# Binder variants against a bacterial DUF4252 domain-containing protein

Target sequence: MKRTLLIFLLLPFLSFCQTENKSFTFQGLNWGDTETKVKSTIEDLETASNGLTKTTVINNLNAELLLQVNNDALERISYTFTEQHGNENVYIEDLKKVKDLLTKRYGTPAVDELKWNNDLLKNDESRYGMAVSSGHLEYIATWSLPDTYIILNLASDQSKITHTLVYKSIKN

Starting binder: MNAREAASAIEELLKKGDLTKEEADRLDRALGILLVYDTVSDEILRESRDAIFSARRRIAAAQ

Co-folded model of the target and the binder:
């Protein structure tokens, strides 16, 4: 009797564990969804050479959304943030906002690293934005879900700051 | 880190195996860089994820 009651009380816990094994979703989409399903689910997508794209806003930040369907199966989603700031430290503030959003949704990132390629500016926080644009500093955070790898990155390409969020399908 | 450096790090770390925490974090970072550039095969992604996961589970069990 007591043992049966304890097993019954553990069933809600086991159901909760099953819920944590749920497949990744993005705005009603799942990995493997067809191009037709993607187009019918997300409004105003345009076809580009590398996927389906849309100008959008996420967390009050301007971004370009890209959904990549390969062999008629959705397998990569990215945001390229398109904010332009005169004060380059504001890009770091943008990054922190996105990191906080992802941390609330997915928990503490497995990697959460400010990487110094050149530490000339390391002791001057007021110039960390310049450090990013000059290639001295980059940031990466990662989350690993059962079927999804998530990457948040702030770096530079030829002195232009790049801020990117990527969701990548992991095929088992 | 550029894409070439990230790819080299992945090759080195997957060949080594039995990664420390610092090595698993380095592999995770390198994998992330390649995924930003969309330049990693599904096989390498899966192998890297498995190596990182295995290392982190082993280290957590030892604590």
């Amino acid at each position: 009797m007591k043992r049966t009651l304890l097993i019954f009380l553990l069933l809600p816990f086991l159901s909760f564990c099953q819920t944590e094994n749920k497949s990744f979703t993005f705005q009603g989409l799942n990995w493997g969804d067809t191009e037709t399903k993607v187009k019918s689910t997300i409004e105003d997508l345009e076809t580009a050479s590398n996927g389906l794209t849309k100008t959008t806003v996420i967390n009050n930040l301007n971004a370009e959304l890209l959904l990549q369907v390969n062999n008629d199966a959705l397998e990569r989603i990215s945001y390229t943030f398109t904010e332009q700031h005169g004060n380059e430290n504001v890009y770091i503030e943008d990054l922190k906002k996105v990191k906080d959003l992802l941390t609330k949704r997915y928990g503490t990132p497995a990697v959460d690293e400010l990487k110094w390629n050149n530490d000339l500016l390391k002791n001057d926080e007021s110039r960390y934005g310049m450090a990013v644009s000059s290639g001295h500093l980059e940031y990466i955070a990662t989350w690993s879900l059962p079927d999804t790898y998530i990457i948040l990155n702030l770096a530079s390409d030829q002195s232009k700051i790049t801020h990117t969020l990527v969701y990548k399908s992991i095929k088992n | 880190m550029n894409a070439r450096e990230a790819a080299s790090a992945i090759e080195e770390l997957l060949k080594k195996g039995d990664l420390t925490k610092e090595e698993a974090d380095r592999l995770d970072r390198a994998l992330g860089i390649l995924l930003v550039y969309d330049t990693v095969s599904d096989e390498i992604l899966r192998e890297s994820r498995d190596a990182i996961f295995s290392a982190r589970r082993r280290i957590a069990a030892a604590q």

All structures and outcomes here are computed predictions, not measurements.

## Helix 3 and the residues leading into it

What do D to I at binder position 42 and R to W at position 46 do to predicted binding?

Result: They greatly impair it. In the starting design, binder D42 in helix 3 forms salt bridges with target K168 and K171, and binder R46 rests against target N172. The variant cannot be placed reliably, so the cause is uncertain, but hydrophobic side chains may suit this polar edge poorly.

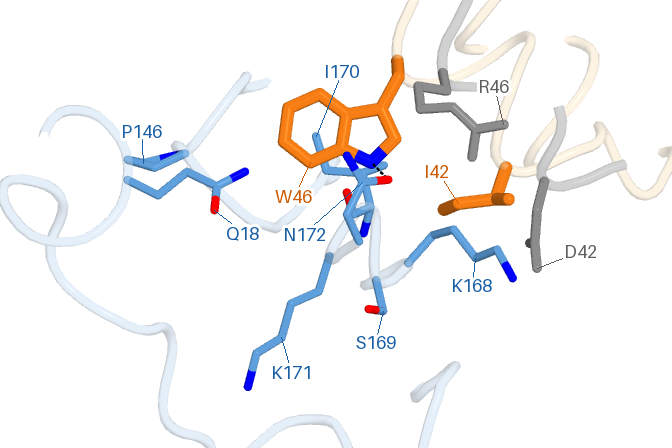
D to I at 42 and R to W at 46 near target K168, K171 and N172, with old side chains gray, new ones orange and target residues blue. Each close-up shows one of several predicted models, with close polar atoms joined by dashes; the text goes by what most predictions agree on, which may be fewer bonds.

True or false: D to S at position 38 and R to K at position 46 weaken predicted binding.

Result: False; it barely shifts. In the binder's loop, D38 hydrogen-bonds to target Q68 and forms a salt bridge with target R76. Neither S38 nor K46 holds a steady contact, and binder D42 loses its bridge to target K168. These polar contacts appear dispensable here, so the starting design stays.

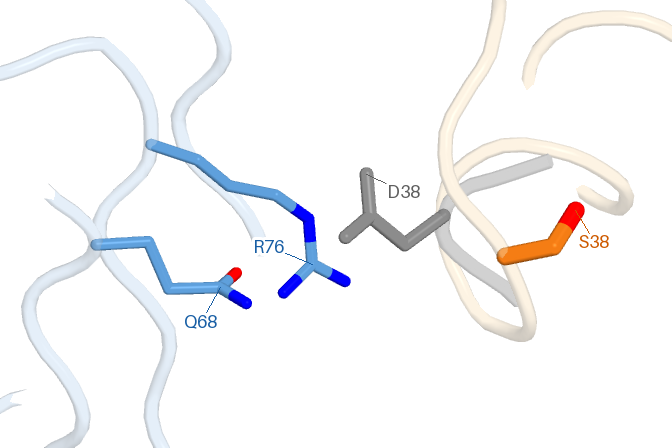
D to S at 38, with target Q68 and R76.

Will L to T at position 35 and R to F at position 49 let the binder engage the target more strongly?

Result: Yes, far more strongly, by prediction. In helix 2, binder T35 keeps leucine's packing against target Y149, I151 and K168 and its backbone hydrogen bond to target R76. Binder F49 gives up arginine's hydrogen bonds to target P146 and N172 but lies against Y149 as well as I170. The backbone of binder G32 also gains a hydrogen bond to Y149.

Closer packing around that tyrosine may explain the gain, though neither mutation is tested alone. Both carry forward into the best design so far.

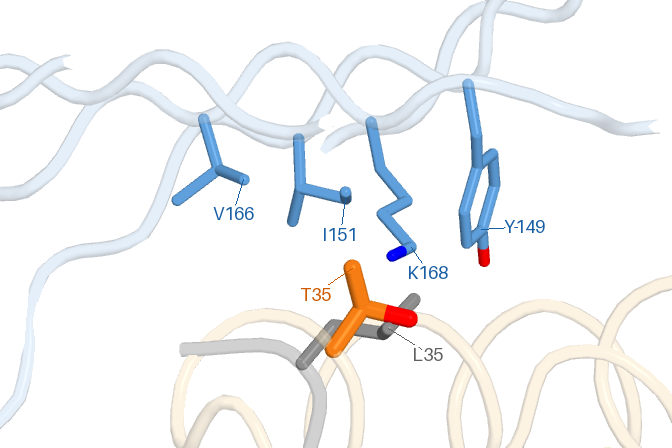
L to T at 35, with target Y149, I151, V166 and K168.

With R to Q at position 46 and F to V at position 53, is binding expected to be better or worse than in the best design so far?

Result: Better; predicted binding improves. Binder R46 only grazes target K171, whereas Q46 packs against it and hydrogen-bonds to its backbone. A neutral amide may sit more easily beside a lysine. Binder V53 has less contact with target S144 than phenylalanine does, but binder F49 now reaches that serine. Binder D42 loses its bridge to K171. Both mutations are kept and share the credit.

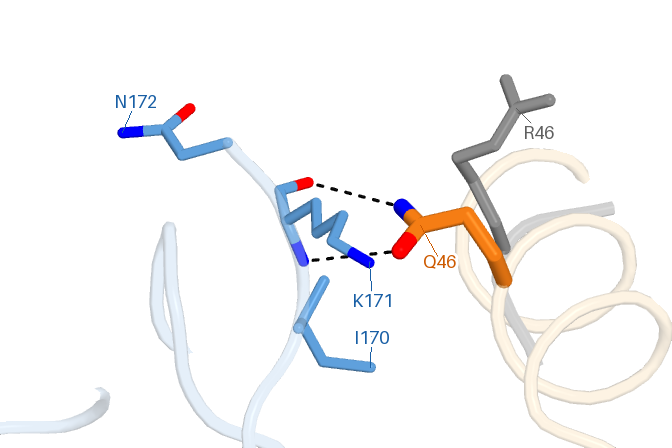
R to Q at 46, with target I170, K171 and N172.

What do M to L at position 1 and L to I at position 45 do to predicted binding?

Result: They leave it about unchanged. Binder position 1 hydrogen-bonds to target E138 through its backbone, which leucine does equally well. In helix 3, binder I45 still packs against target K168 but loses I170, apparently at little cost. Neither mutation is kept.

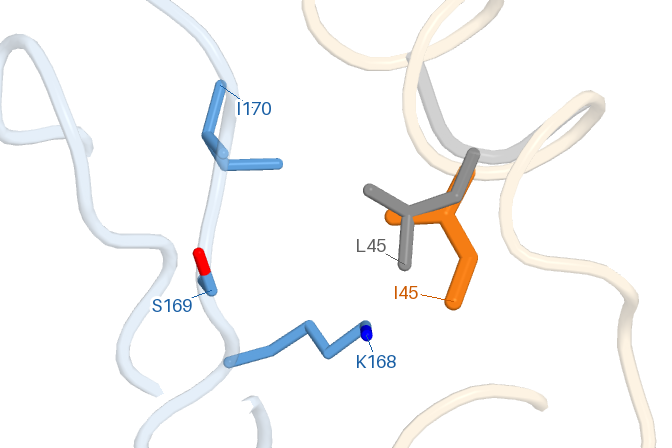
L to I at 45, with target K168, S169 and I170.

## Where the helices meet the target's strands

True or false: D to R at position 28 and R to K at position 56 weaken predicted binding.

Result: True, by a large margin. Binder D28 in helix 2 lies against target V111 and hydrogen-bonds to target T142 and Y149, while binder R56 only brushes the target. No dependable model of the complex emerges. Position 28 is the likelier cause, since a long, positive arginine is a poor substitute for a short hydrogen-bond acceptor.

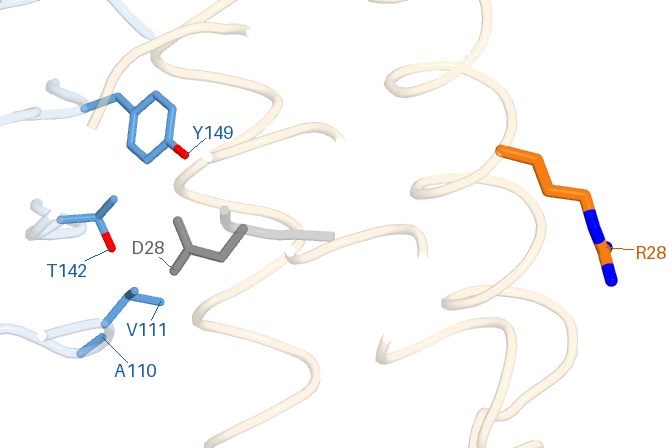
D to R at 28, laid onto the earlier design's pose, with target V111, T142 and Y149.

Will T to V at position 35 and L to E at position 45 let the binder engage the target more strongly?

Result: No, far less strongly, by prediction, and the binding geometry becomes uncertain. Valine resembles binder T35 without its hydroxyl, and the starting leucine makes the same contacts there. Suspicion therefore leans toward binder E45, which puts a charge where leucine packs against target I170 and K168.

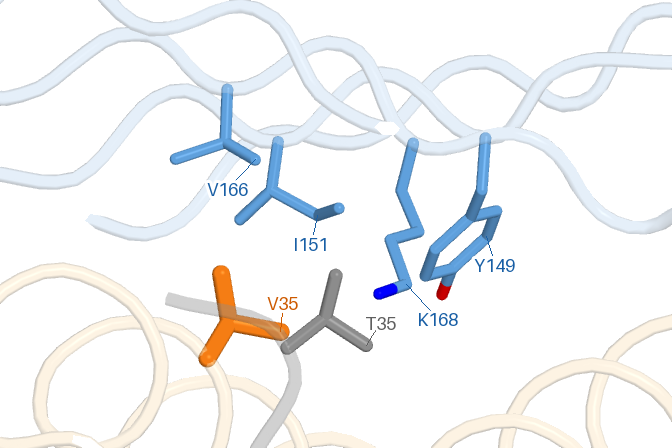
T to V at 35, with target Y149, I151, V166 and K168.

With G to P at position 32 and F to M at position 49, is binding expected to be better or worse?

Result: Much worse; predicted binding drops sharply. Binder P32 touches target I140, T142, Y149 and I151, but glycine's backbone hydrogen bond to Y149 is gone. Binder D28 loses target T142, and binder M49 no longer reaches target S144. Proline may distort helix 2 or wedge it away from the strands, despite its new contacts.

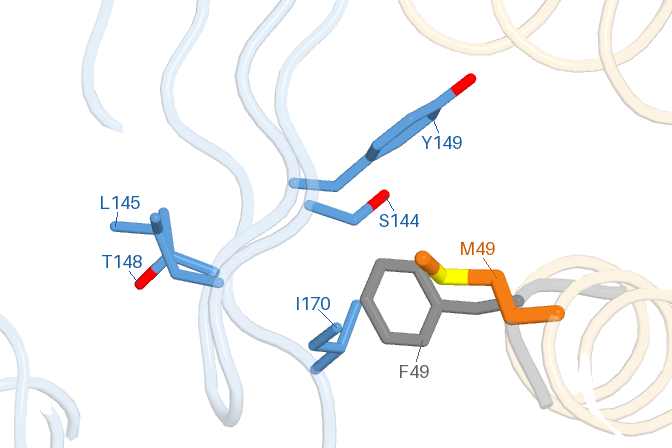
F to M at 49, with target S144, Y149 and I170.

What do G to V at position 32 and L to W at position 45 do to predicted binding?

Result: They severely impair it. Binder V32 meets target Y149 and I151, and binder W45 adds contact with Y149. However, binder D28 loses its packing on target V111 and its hydrogen bond to T142, and binder M1 lets go of target E138. The added bulk seems to shift the binder out of position.

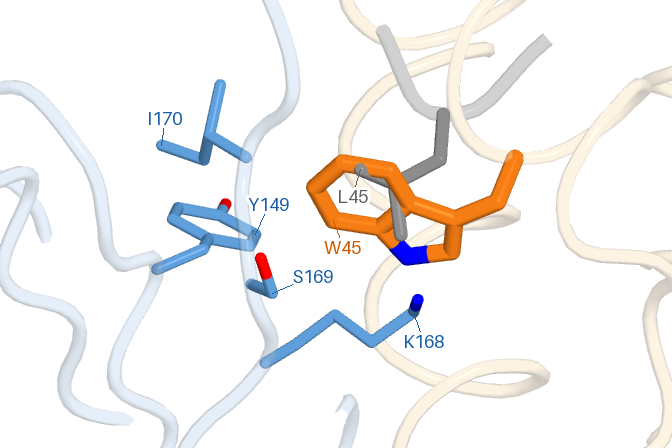
L to W at 45, with target Y149, K168 and I170.

True or false: L to K at position 31 and D to E at position 38 weaken predicted binding.

Result: True, greatly, and the variant has no reliable placement. Binder L31 in helix 2 covers target Y149, and lysine brings a charge to that nonpolar contact. This seems the likelier problem, because binder E38 keeps its negative charge and position 38 tolerates serine in the starting design.

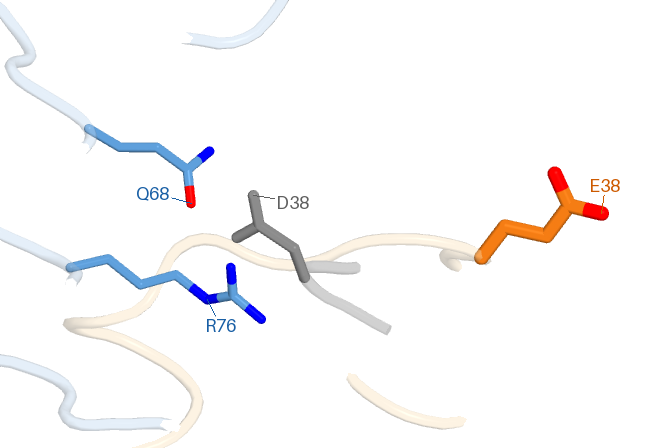
D to E at 38, laid onto the earlier design's pose, with target Q68 and R76.

Will G to I at position 32 and Q to I at position 46 let the binder engage the target more strongly?

Result: No, predicted binding is far weaker, with no trustworthy arrangement of the complex. Isoleucine cannot make the side-chain hydrogen bond that binder Q46 offers target K171. At binder position 32, it probably crowds target Y149, in keeping with the proline and valine variants.

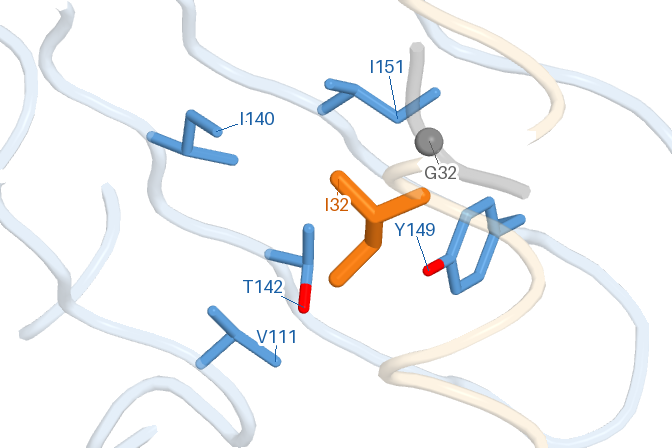
G to I at 32, with target I140, T142, Y149 and I151.

With D to E at position 28 and F to R at position 49, is binding expected to be better or worse?

Result: Much worse in the prediction. Binder E28 still hydrogen-bonds to target T142 but loses the side-chain bond to target Y149. Binder R49 reaches the backbone of target L145 but no longer packs against Y149 or S144. Binder G32 also loses its bond to Y149, so the pair appears to undo the fit around this tyrosine.

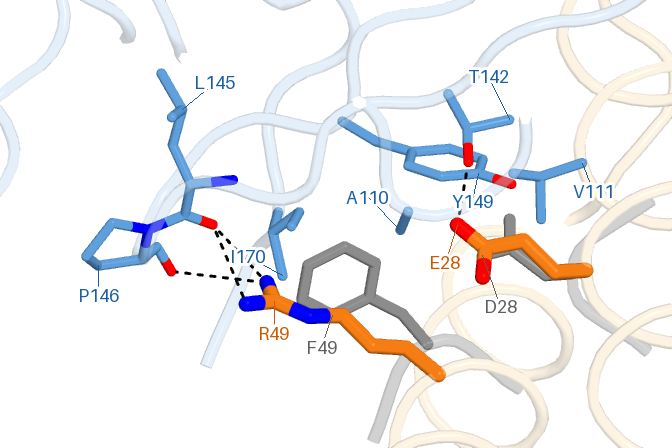
D to E at 28 and F to R at 49, with target T142, L145, Y149 and I170.

## Helix 2 and the loop that follows

What do R to P at position 29 and D to G at position 38 do to predicted binding?

Result: They impair it heavily, leaving the binder's position unresolved. Binder R29 packs against target I140 and forms a salt bridge with target E113. Proline removes that charge and may kink helix 2, while glycine may loosen the loop facing target R76.

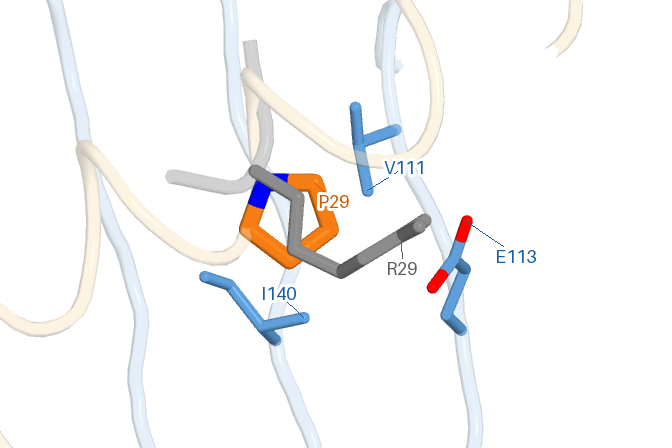
R to P at 29, with target V111, E113 and I140.

True or false: D to Y at position 28 and Q to I at position 46 weaken predicted binding.

Result: True; it falls steeply, and no convincing complex is modelled. Tyrosine may be too large for the space binder D28 fills between target V111, T142 and Y149. Binder I46 again removes the amide that bonds to target K171, so either mutation could be responsible.

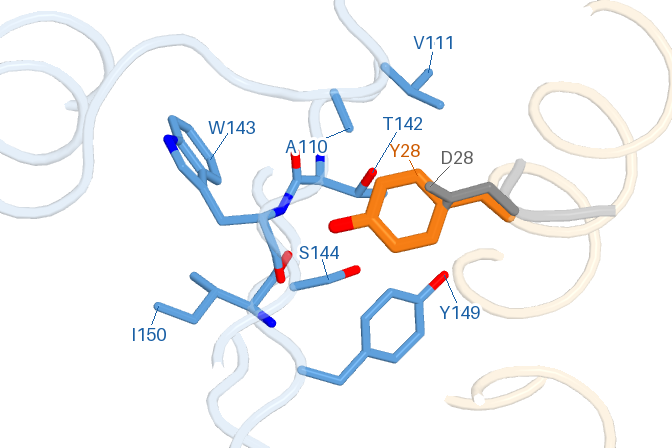
D to Y at 28, laid onto the earlier design's pose, with target V111, T142 and Y149.

Will D to Y at position 28 and V to M at position 36 let the binder engage the target more strongly?

Result: No, far less strongly, by prediction, and again without a clear placement. Binder Q46 is intact this time, which adds to the case against Y28. However, methionine may also overfill the spot where binder V36 sits against target I151 and T164.

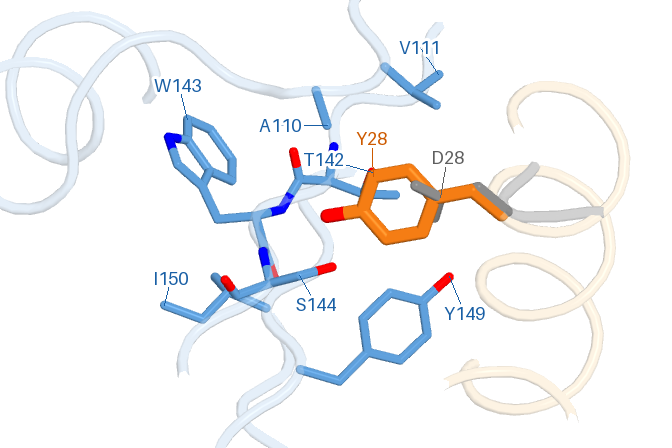
D to Y at 28, laid onto the earlier design's pose, with target T142, S144 and Y149.

With V to K at position 36 and D to E at position 38, is binding expected to be better or worse?

Result: Far worse, with no settled model of the complex. Binder K36 puts a long, positive side chain at a compact hydrophobic contact near target R76, which is also positive. That is a plausible cause, although both variants carrying binder E38 fare badly, so it may contribute.

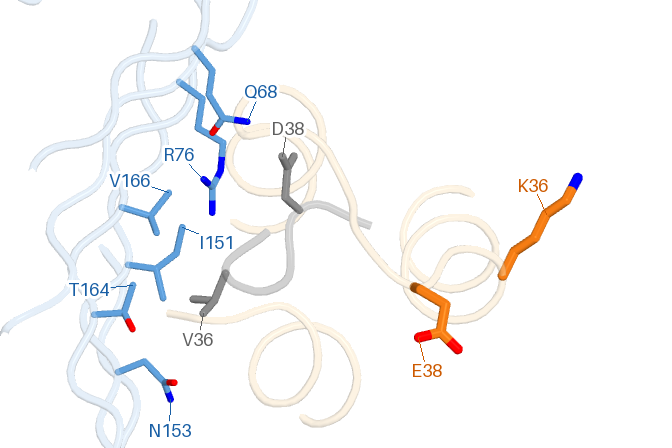
V to K at 36 and D to E at 38, laid onto the earlier design's pose, with target Q68, R76, I151 and T164.

## Position 42 and other helix sites

What do D to P at position 25 and D to G at position 42 do to predicted binding?

Result: They greatly impair it, and the binder cannot be positioned with confidence. Binder D25 only skims target A110 and V111, so proline more likely affects the shape of helix 2. Binder G42 cannot form the salt bridge with target K168 and may destabilize helix 3.

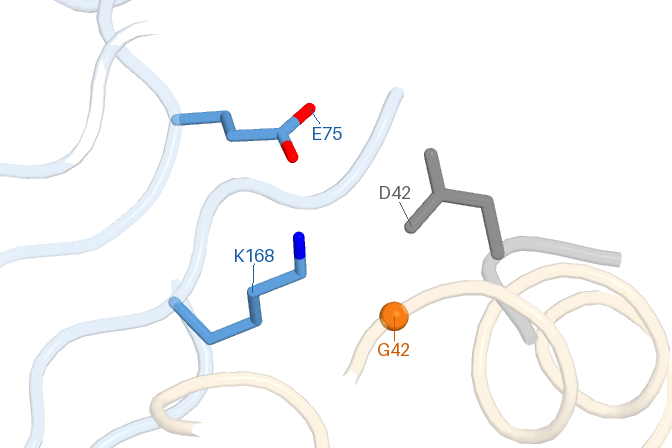
D to G at 42, laid onto the earlier design's pose, with target E75 and K168.

True or false: D to E at position 42 and F to Y at position 49 weaken predicted binding.

Result: False; it hardly moves. Like aspartate, binder E42 pairs with target K168 while sitting near the similarly charged target E75. Binder Y49 preserves the ring's packing and adds hydrogen bonds to the backbone of target L145 and T148, with no evident net gain. Neither mutation is kept.

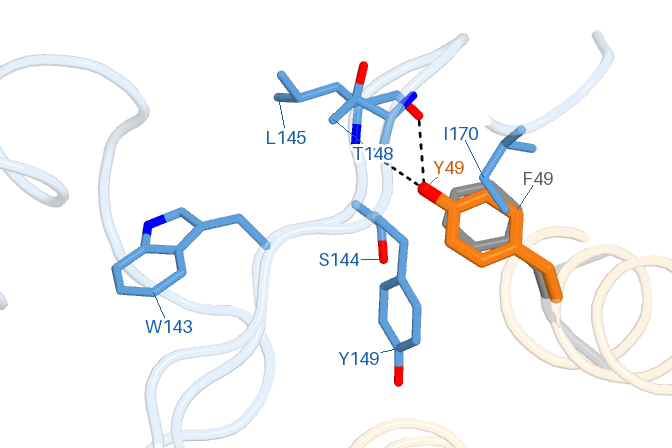
F to Y at 49, with target S144, L145, T148, Y149 and I170.

## What the target wants from a binder

The best design overall carries L to T at position 35, R to Q at 46, R to F at 49 and F to V at 53. It is predicted to bind far better than the starting design, with a confidently modelled interface.

Final binder: MNAREAASAIEELLKKGDLTKEEADRLDRALGILTVYDTVSDEILQESFDAIVSARRRIAAAQ

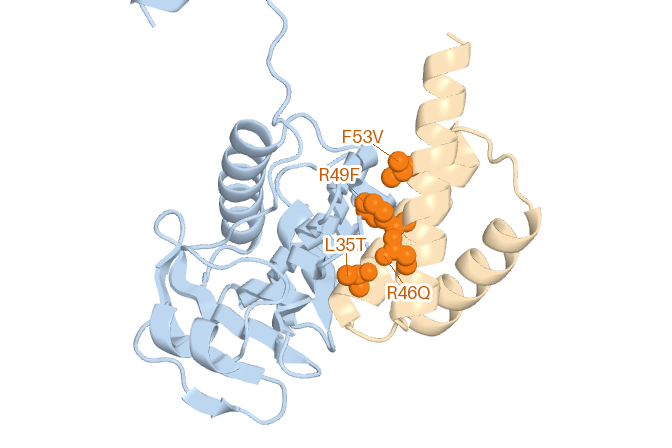
The final complex, with the target pale blue, the binder pale orange and side chains that differ from the start as orange spheres.

The predictions favor a close fit around target Y149. On the binder, that means a short aspartate at 28, leucine at 31, glycine at 32, threonine at 35 and an aromatic ring, F or Y, at 49. Compact hydrophobic side chains suit position 36, against target I151, and position 45, where L or I meets target K168.

Around this core, the favored designs keep binder R29 facing target E113, an acid at 42 facing target K168, and glutamine at 46 beside target K171. The contacts of binder D38 seem less important, at least in the starting design.

The predictions disfavor extra bulk at 28 and 32, charges at the packing positions 31, 36 and 45, and proline in helix 2. Because the mutations come in pairs, each single-position preference remains an inference.